# Designing a nanobody against a Bacteroidales FHA domain-containing protein

The target is an FHA domain-containing protein from Bacteroidales.

Target sequence: MKLLKIGSSSSSNIVLNSEFVSSHHAEILLLDSGEIILEDKNSTNGTFVGGKKITPNKEVTLNSAAF

Starting nanobody, numbered sequentially along the chain: QVQLQESGGGTVQPGGSLKLSCSAAPEPGFIIFVVGWFRQAPGQEREFVAGIDLLSGSTYYADSVKGRFTISRDNAMNAVYLQMNSVKAEDTAVYYCAASVIFLGPPTAEGYDYWGQGTQVTVSS

Predicted structure:
């Protein structure tokens, strides 16, 4: 299980240099199963997957087979 | 935006091998988390071939290519490859790479799956 912080903060695990990205924008939880859980941390501009905004502070499972 | 470019297509004899590449150039605010290869033969619908989850490293294959094709990635994370071995006439198609992304705002911009323009693979005697 591995937690990845995503944001514009230099302390993030994934640092994104965009003026629209919050300092603590989102988190990815990588489970030992290979399952990926994404959570928007109430970012200013939101987090989008498949063209849809995900609900802030709610865990969303990403499905790589959903191609 | 995410720009995807396929390369490596061409003509190969049955039983031969070919390696395709997909290079990705995401703009700031985009995280690519899945890359897939798809193909479309004349008169057919586009079909899934192989996929790789860039965060977990998990790989996925259509039954028709299992044991013959291998998807992999560059450690620099700029390219994803499709190694095609033991090719058959039925593998003749235009091959597309596609990417699924996490997009970090603003809400009216991007967040759709992105597709390359395709590279032709022709298996002929």
């Amino acid at each position: 299980m591995k937690l990845l912080k995503i944001g514009s903060s230099s302390s993030s695990n994934i640092v994104l240099n965009s003026e629209f990205v919050s300092s603590h924008h989102a988190e990815i939880l990588l489970l030992d199963s290979g399952e990926i859980i994404l959570e928007d941390k109430n970012s200013t501009n939101g987090t989008f997957v498949g063209g849809k905004k995900i609900t802030p502070n709610k865990e969303v499972t990403l499905n790589s087979a959903a191609f | 935006q995410v720009q995807l470019q396929e390369s490596g297509g061409g003509t190969v004899q049955p039983g031969g091998s070919l390696k395709l590449s997909c290079s990705a150039a995401p703009e700031p605010g985009f995280i690519i988390f899945v890359v897939g290869w798809f193909r479309q033969a004349p008169g057919q619908e586009r079909e899934f071939v192989a996929g790789i989850d860039l965060l977990s490293g998990s790989t996925y294959y259509a039954d028709s290519v299992k044991g013959r094709f291998t998807i992999s990635r560059d450690n620099a994370m700029n390219a994803v490859y499709l190694q095609m071995n033991s090719v058959k006439a039925e593998d003749t198609a235009v091959y597309y790479c596609a990417a699924s992304v996490i997009f970090l705002g603003p809400p009216t911009a991007e967040g759709y799956d992105y597709w390359g323009q395709g590279t032709q693979v022709t298996v002929s005697s």

All structures and effects on binding described here are computed predictions, not measurements.

## Round 1: A99P+L104Q+G111L

A99P+L104Q+G111L is predicted to weaken binding greatly relative to the starting design. The variant has no reliable pose. Originally, CDR3 residue L104 rests against target L16, H25 and T47, G111 forms backbone hydrogen bonds with target G50 and G51, and A99 makes no stable contact. Burying a polar glutamine or crowding the backbone pairing could each be costly.

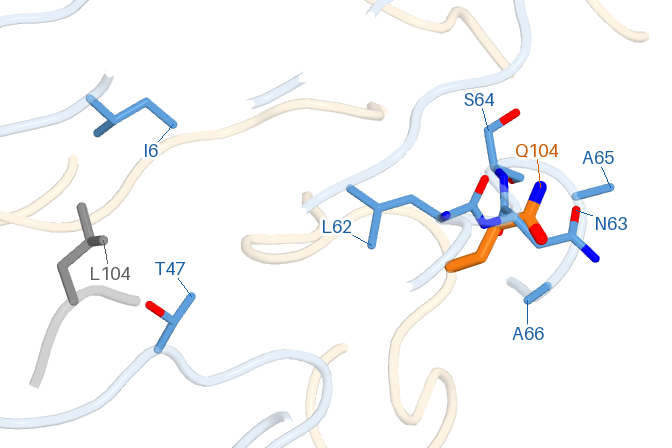
L104Q, overlaid on the earlier pose near target I6 and T47, with the old side chain gray, the new orange and the target blue. The close-ups each come from a single predicted structure, whose polar contacts are dashed; only those that persist from model to model count as bonds in the text.

## Round 2: I102V

I102V is expected to give a weaker binder. In CDR3, I102 packs against target L38, V49 and L62, whereas valine retains only L38. Binder L104 picks up target V21, but this apparently cannot compensate for underfilling the hydrophobic site.

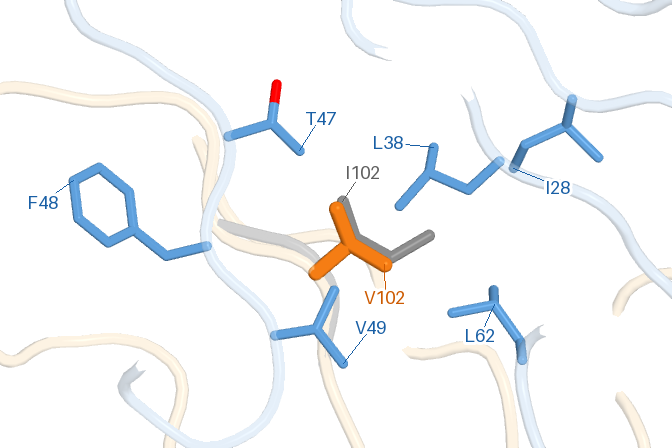
I102V with target L38, V49 and L62.

## Round 3: P106G

With P106G, predicted binding is sharply reduced. The CDR3 proline lies against target F20, and the glycine variant cannot be placed with confidence. In this background, the loop may depend on the ring's packing or rigidity.

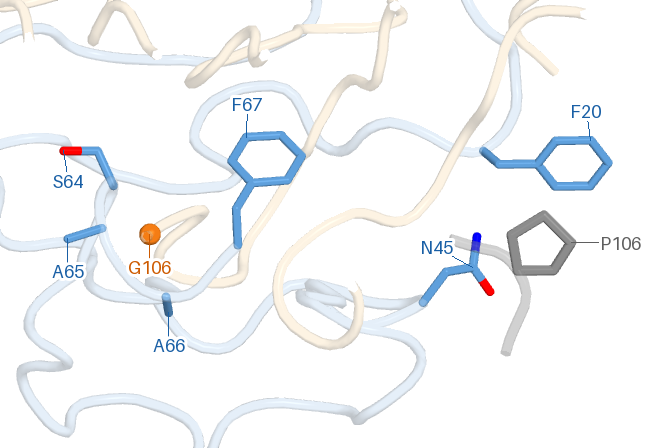
P106G, overlaid on the earlier pose, with target F20 and N45.

## Round 4: L55I+S100M+L104Q

L55I+S100M+L104Q is expected to be a much weaker binder. No dependable pose emerges. The edits alter CDR2 residue L55, which touches target I28 and I36, and S100, which has no lasting contact. L104Q again puts an amide at a largely nonpolar site, making it a suspect, though an unproven one.

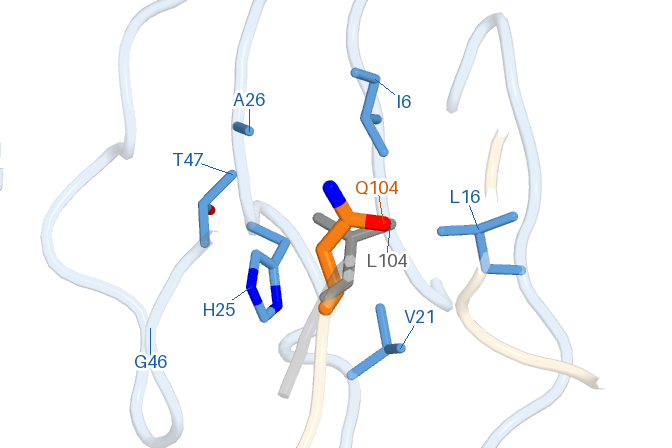
L104Q with target L16, H25 and T47.

## Round 5: S100R

S100R is predicted to strengthen binding. Where the CDR3 serine has no consistent partner, arginine hydrogen-bonds to the backbone of target N63 and packs against F67. Its length probably lets it offer both a nonpolar stem to the ring and a distant donor to the backbone. This variant becomes the current lead.

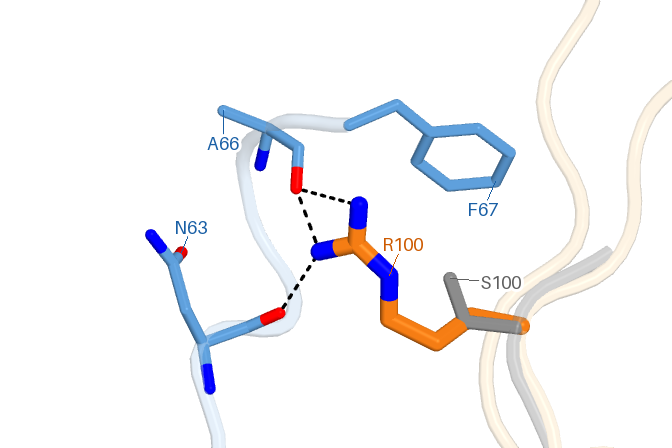
S100R with target N63, A66 and F67.

## Round 6: L104I+G105S+P107E

Predicted binding falls far below the current lead with L104I+G105S+P107E. The pose becomes uncertain. In the lead, L104 is seated against the target, G105 skims target F20, N45, G46 and F48, and P107 contacts N45. Changing branching, backbone freedom and charge together may distort this CDR3 turn.

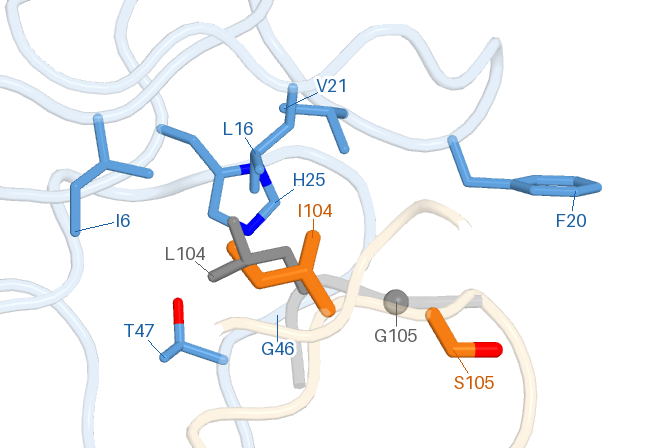
L104I and G105S with target L16, F20, H25 and G46.

## Round 7: L55I+R100V+L104R

L55I+R100V+L104R is predicted to weaken binding severely. I55 keeps target I28 and I36, and V100 keeps F67 but cannot supply the hydrogen bond to N63. R104 leaves the leucine's site and only grazes target F48, plausibly because its charge resists burial. The nanobody shifts, gaining some CDR1 contacts while its V34, F38 and A98 lose target F67.

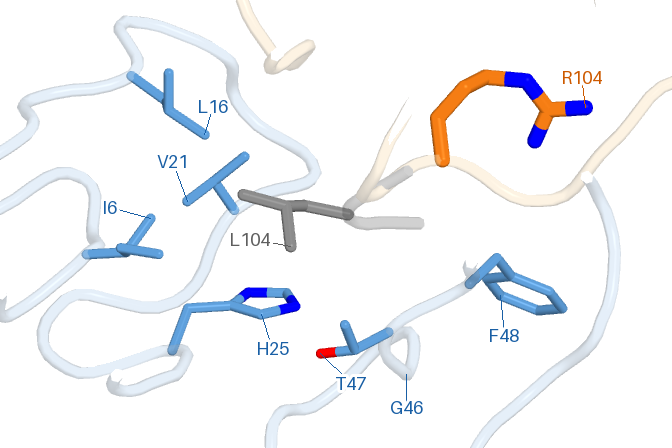
L104R with target L16, H25, T47 and F48.

## Round 8: L55I+F103I+P106S

With L55I+F103I+P106S, predicted binding is reduced. I55 preserves the leucine's contacts. I103 retains the backbone hydrogen bond to target F48 but loses the packing against it, while S106 gives up target F20. Binder Y112 also leaves target G51. Thinner packing around the target's aromatic rings may explain the decline.

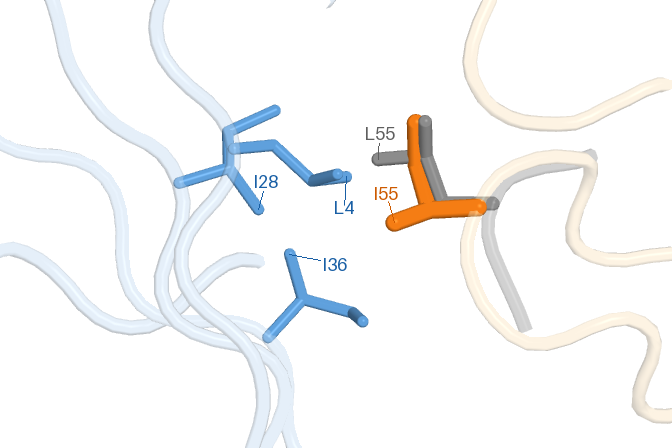
L55I with target L4, I28 and I36.

## Round 9: R100H

R100H is expected to be a weaker binder than the current lead. Histidine still packs on target F67 and adds A66, but its hydrogen bond goes to the backbone of A66 instead of N63. Arginine's reach to N63 seems more valuable than the replacement contacts.

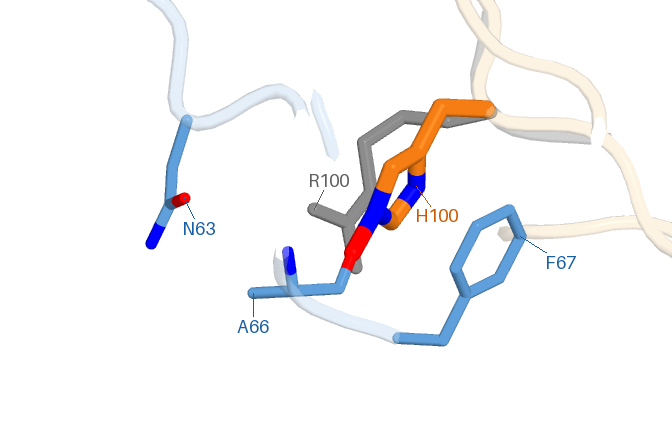
R100H with target N63, A66 and F67.

## Round 10: P28N+I102V+L104Y

P28N+I102V+L104Y greatly reduces predicted binding. In CDR1, N28 turns a glancing contact into a hydrogen bond with the backbone of target N17. Y104 adds target I6 and A26 to the leucine's partners, but V102 loses target L62, and binder I31 loses target L16. The contacts do not readily explain so large a drop, although I102V is already unfavorable alone and tyrosine may crowd its site.

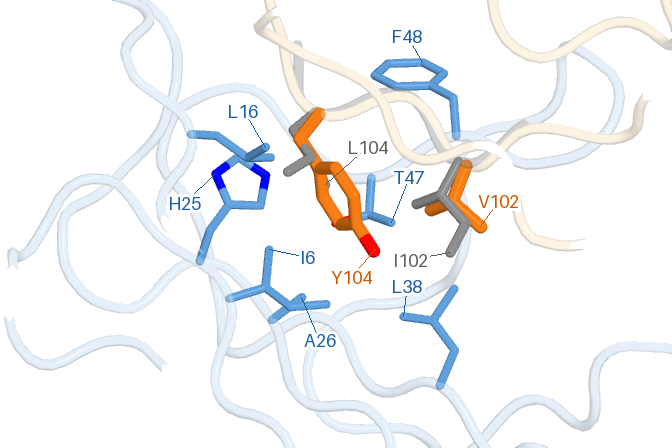
L104Y and I102V with target I6, L16, H25, A26 and L38.

## Round 11: P28L+S56R+I102L

A much weaker binder is expected from P28L+S56R+I102L. The model finds no trustworthy pose. In the lead, P28 only brushes target N17 and S18, and S56 brushes L30 and G34. Larger residues may not fit there, or leucine may be the wrong shape for the site I102 fills.

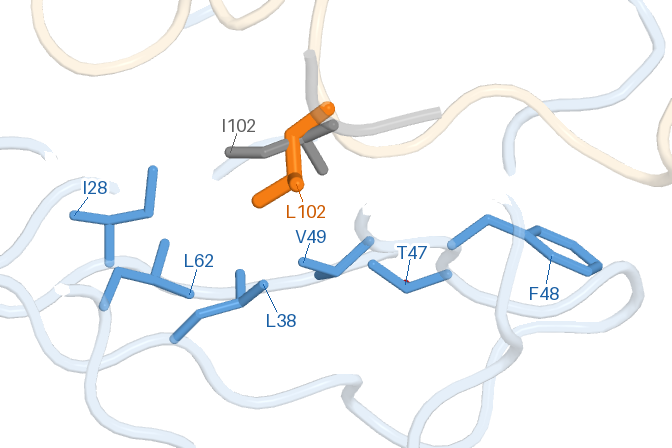
I102L with target L38, V49 and L62.

## Round 12: L55F+F103Q+P106G

L55F+F103Q+P106G improves predicted binding. F55 keeps target I28 and I36 and extends to L4, I14 and L30, suggesting that a broad ring suits this hydrophobic surface. Q103 preserves both the backbone bond and the packing with target F48, while G106 hardly reaches F20. Elsewhere, binder S56 gains target G34, A109 gains F48, and L104 trades T47 for I6.

F55 is a plausible source of the gain, but no variant isolates it. P106G, damaging alone in round 3, is evidently tolerated in this setting. All three edits join S100R in the current lead.

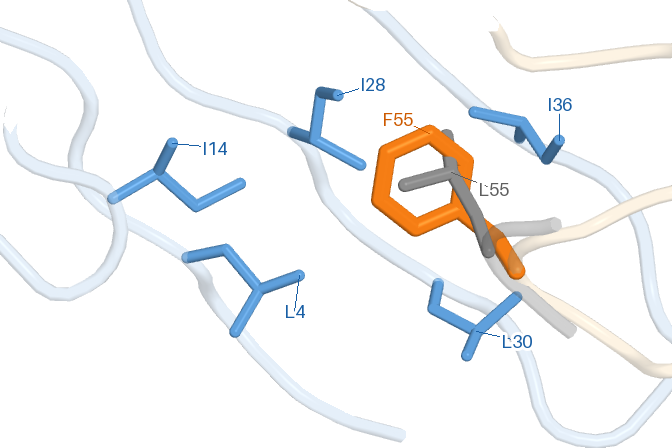
L55F with target L4, I14, I28, L30 and I36.

## Round 13: P28S

P28S leaves predicted binding essentially unchanged. Serine hydrogen-bonds to the backbone of target N17, which proline scarcely touches. At the interface's edge, such a bond may merely replace one with water. The edit is not retained.

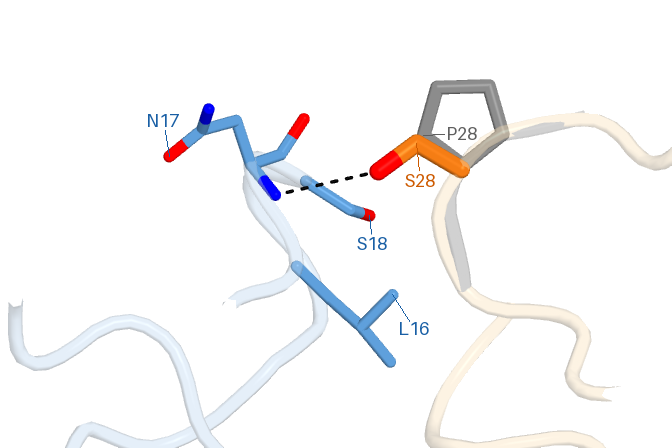
P28S with target L16, N17 and S18.

## Round 14: G29I+Q103S+G105Q

G29I+Q103S+G105Q is predicted to weaken binding substantially. No pose can be assigned confidently. In the lead, G29 of CDR1 lightly touches target L16, S18 and V21, while Q103 and G105 pair with the backbone of target F48 and G46. Side chains replacing the glycines could obstruct this close approach, and serine offers F48 less packing.

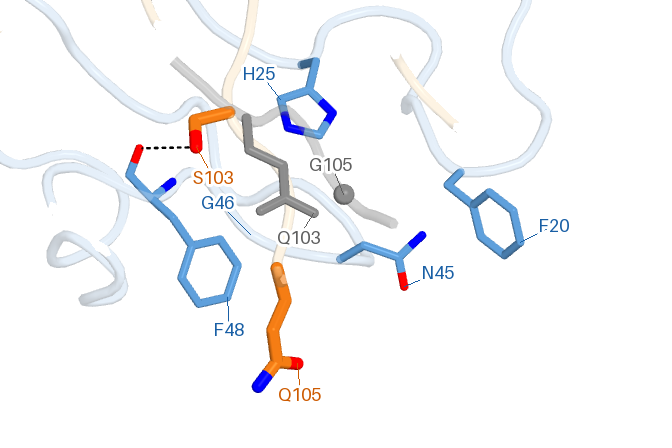
Q103S and G105Q with target F20, G46 and F48.

## Round 15: S56D+R100G+Q103G

For S56D+R100G+Q103G, predicted binding is far poorer. The pose is again unresolved. The glycines remove the arginine that bonds to target N63 and A66 in the lead and the glutamine that lies against F48, and they may loosen CDR3. Aspartate also introduces a charge beside target G34. These effects cannot be separated.

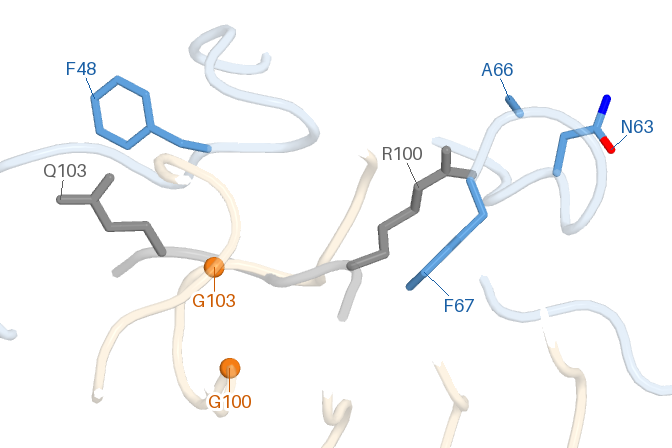
Q103G and R100G with target F48, N63, A66 and F67.

## Round 16: V34A

Predicted binding is about the same with V34A. The smaller CDR1 residue keeps target S64 but loses F67, while binder D53 gains target I36. Other binder residues around F67 probably make the valine's contact dispensable. The current lead keeps V34.

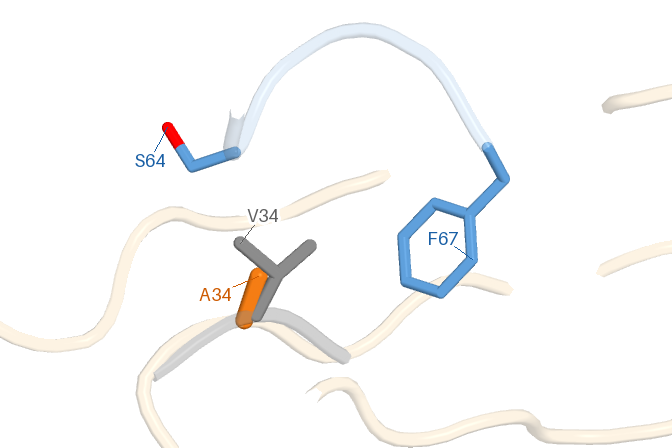
V34A with target S64 and F67.

## Round 17: P28T

P28T is expected to bind about as well as the current lead. Threonine packs against target L16, whereas proline only skims N17 and S18. However, binder I31 loses target L16 and F55 loses I14, so the changes may cancel. The edit is not adopted.

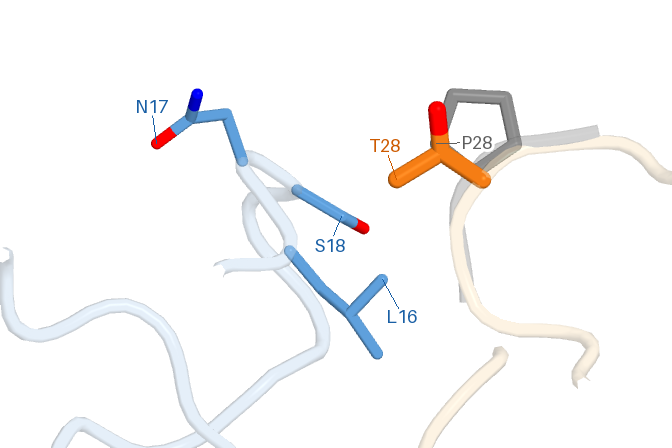
P28T with target L16, N17 and S18.

## The best design and what the target favors

The best design is the round 12 variant, carrying L55F+S100R+F103Q+P106G. It has a confidently modelled interface and is expected to be a much stronger binder than the starting nanobody.

Final sequence: QVQLQESGGGTVQPGGSLKLSCSAAPEPGFIIFVVGWFRQAPGQEREFVAGIDLFSGSTYYADSVKGRFTISRDNAMNAVYLQMNSVKAEDTAVYYCAARVIQLGGPTAEGYDYWGQGTQVTVSS

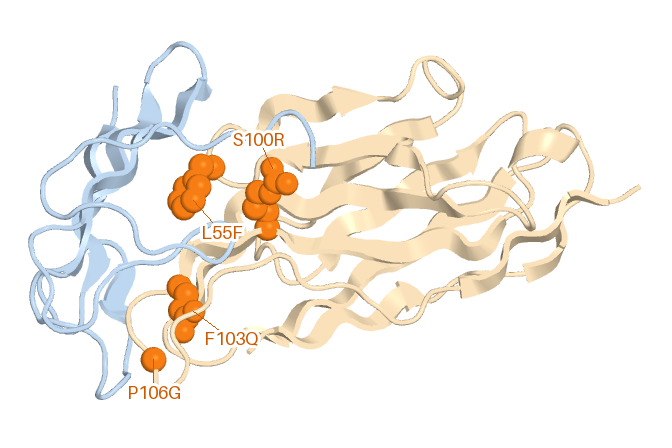
The final complex, with the target pale blue, the binder pale orange and side chains that differ from the start as orange spheres.

The predictions favor hydrophobic side chains that match the target's nonpolar surfaces. Binder position 102 prefers isoleucine to valine against target L38, V49 and L62. Leucine appears suited to position 104, against target I6, L16 and H25: every replacement fares badly, though always alongside other edits. Phenylalanine at 55 covers the patch around target I28 and I36, and I31 and F33 add packing from CDR1.

The favored polar contacts are mostly to the target's backbone. Arginine at binder position 100 reaches target N63 and A66 while lying against F67, and outperforms serine and histidine. Binder Q103, G105 and G111 pair with target F48, G46 and G50/G51, which argues for keeping those glycines and a side chain at 103 able to pack on F48.

The predictions discourage shortening residues 100 or 102, placing polar or charged groups at 104, and assuming that P106G is safe on its own. Small substitutions at 28 and 34 are tolerated but bring no predicted gain, even when they add a hydrogen bond.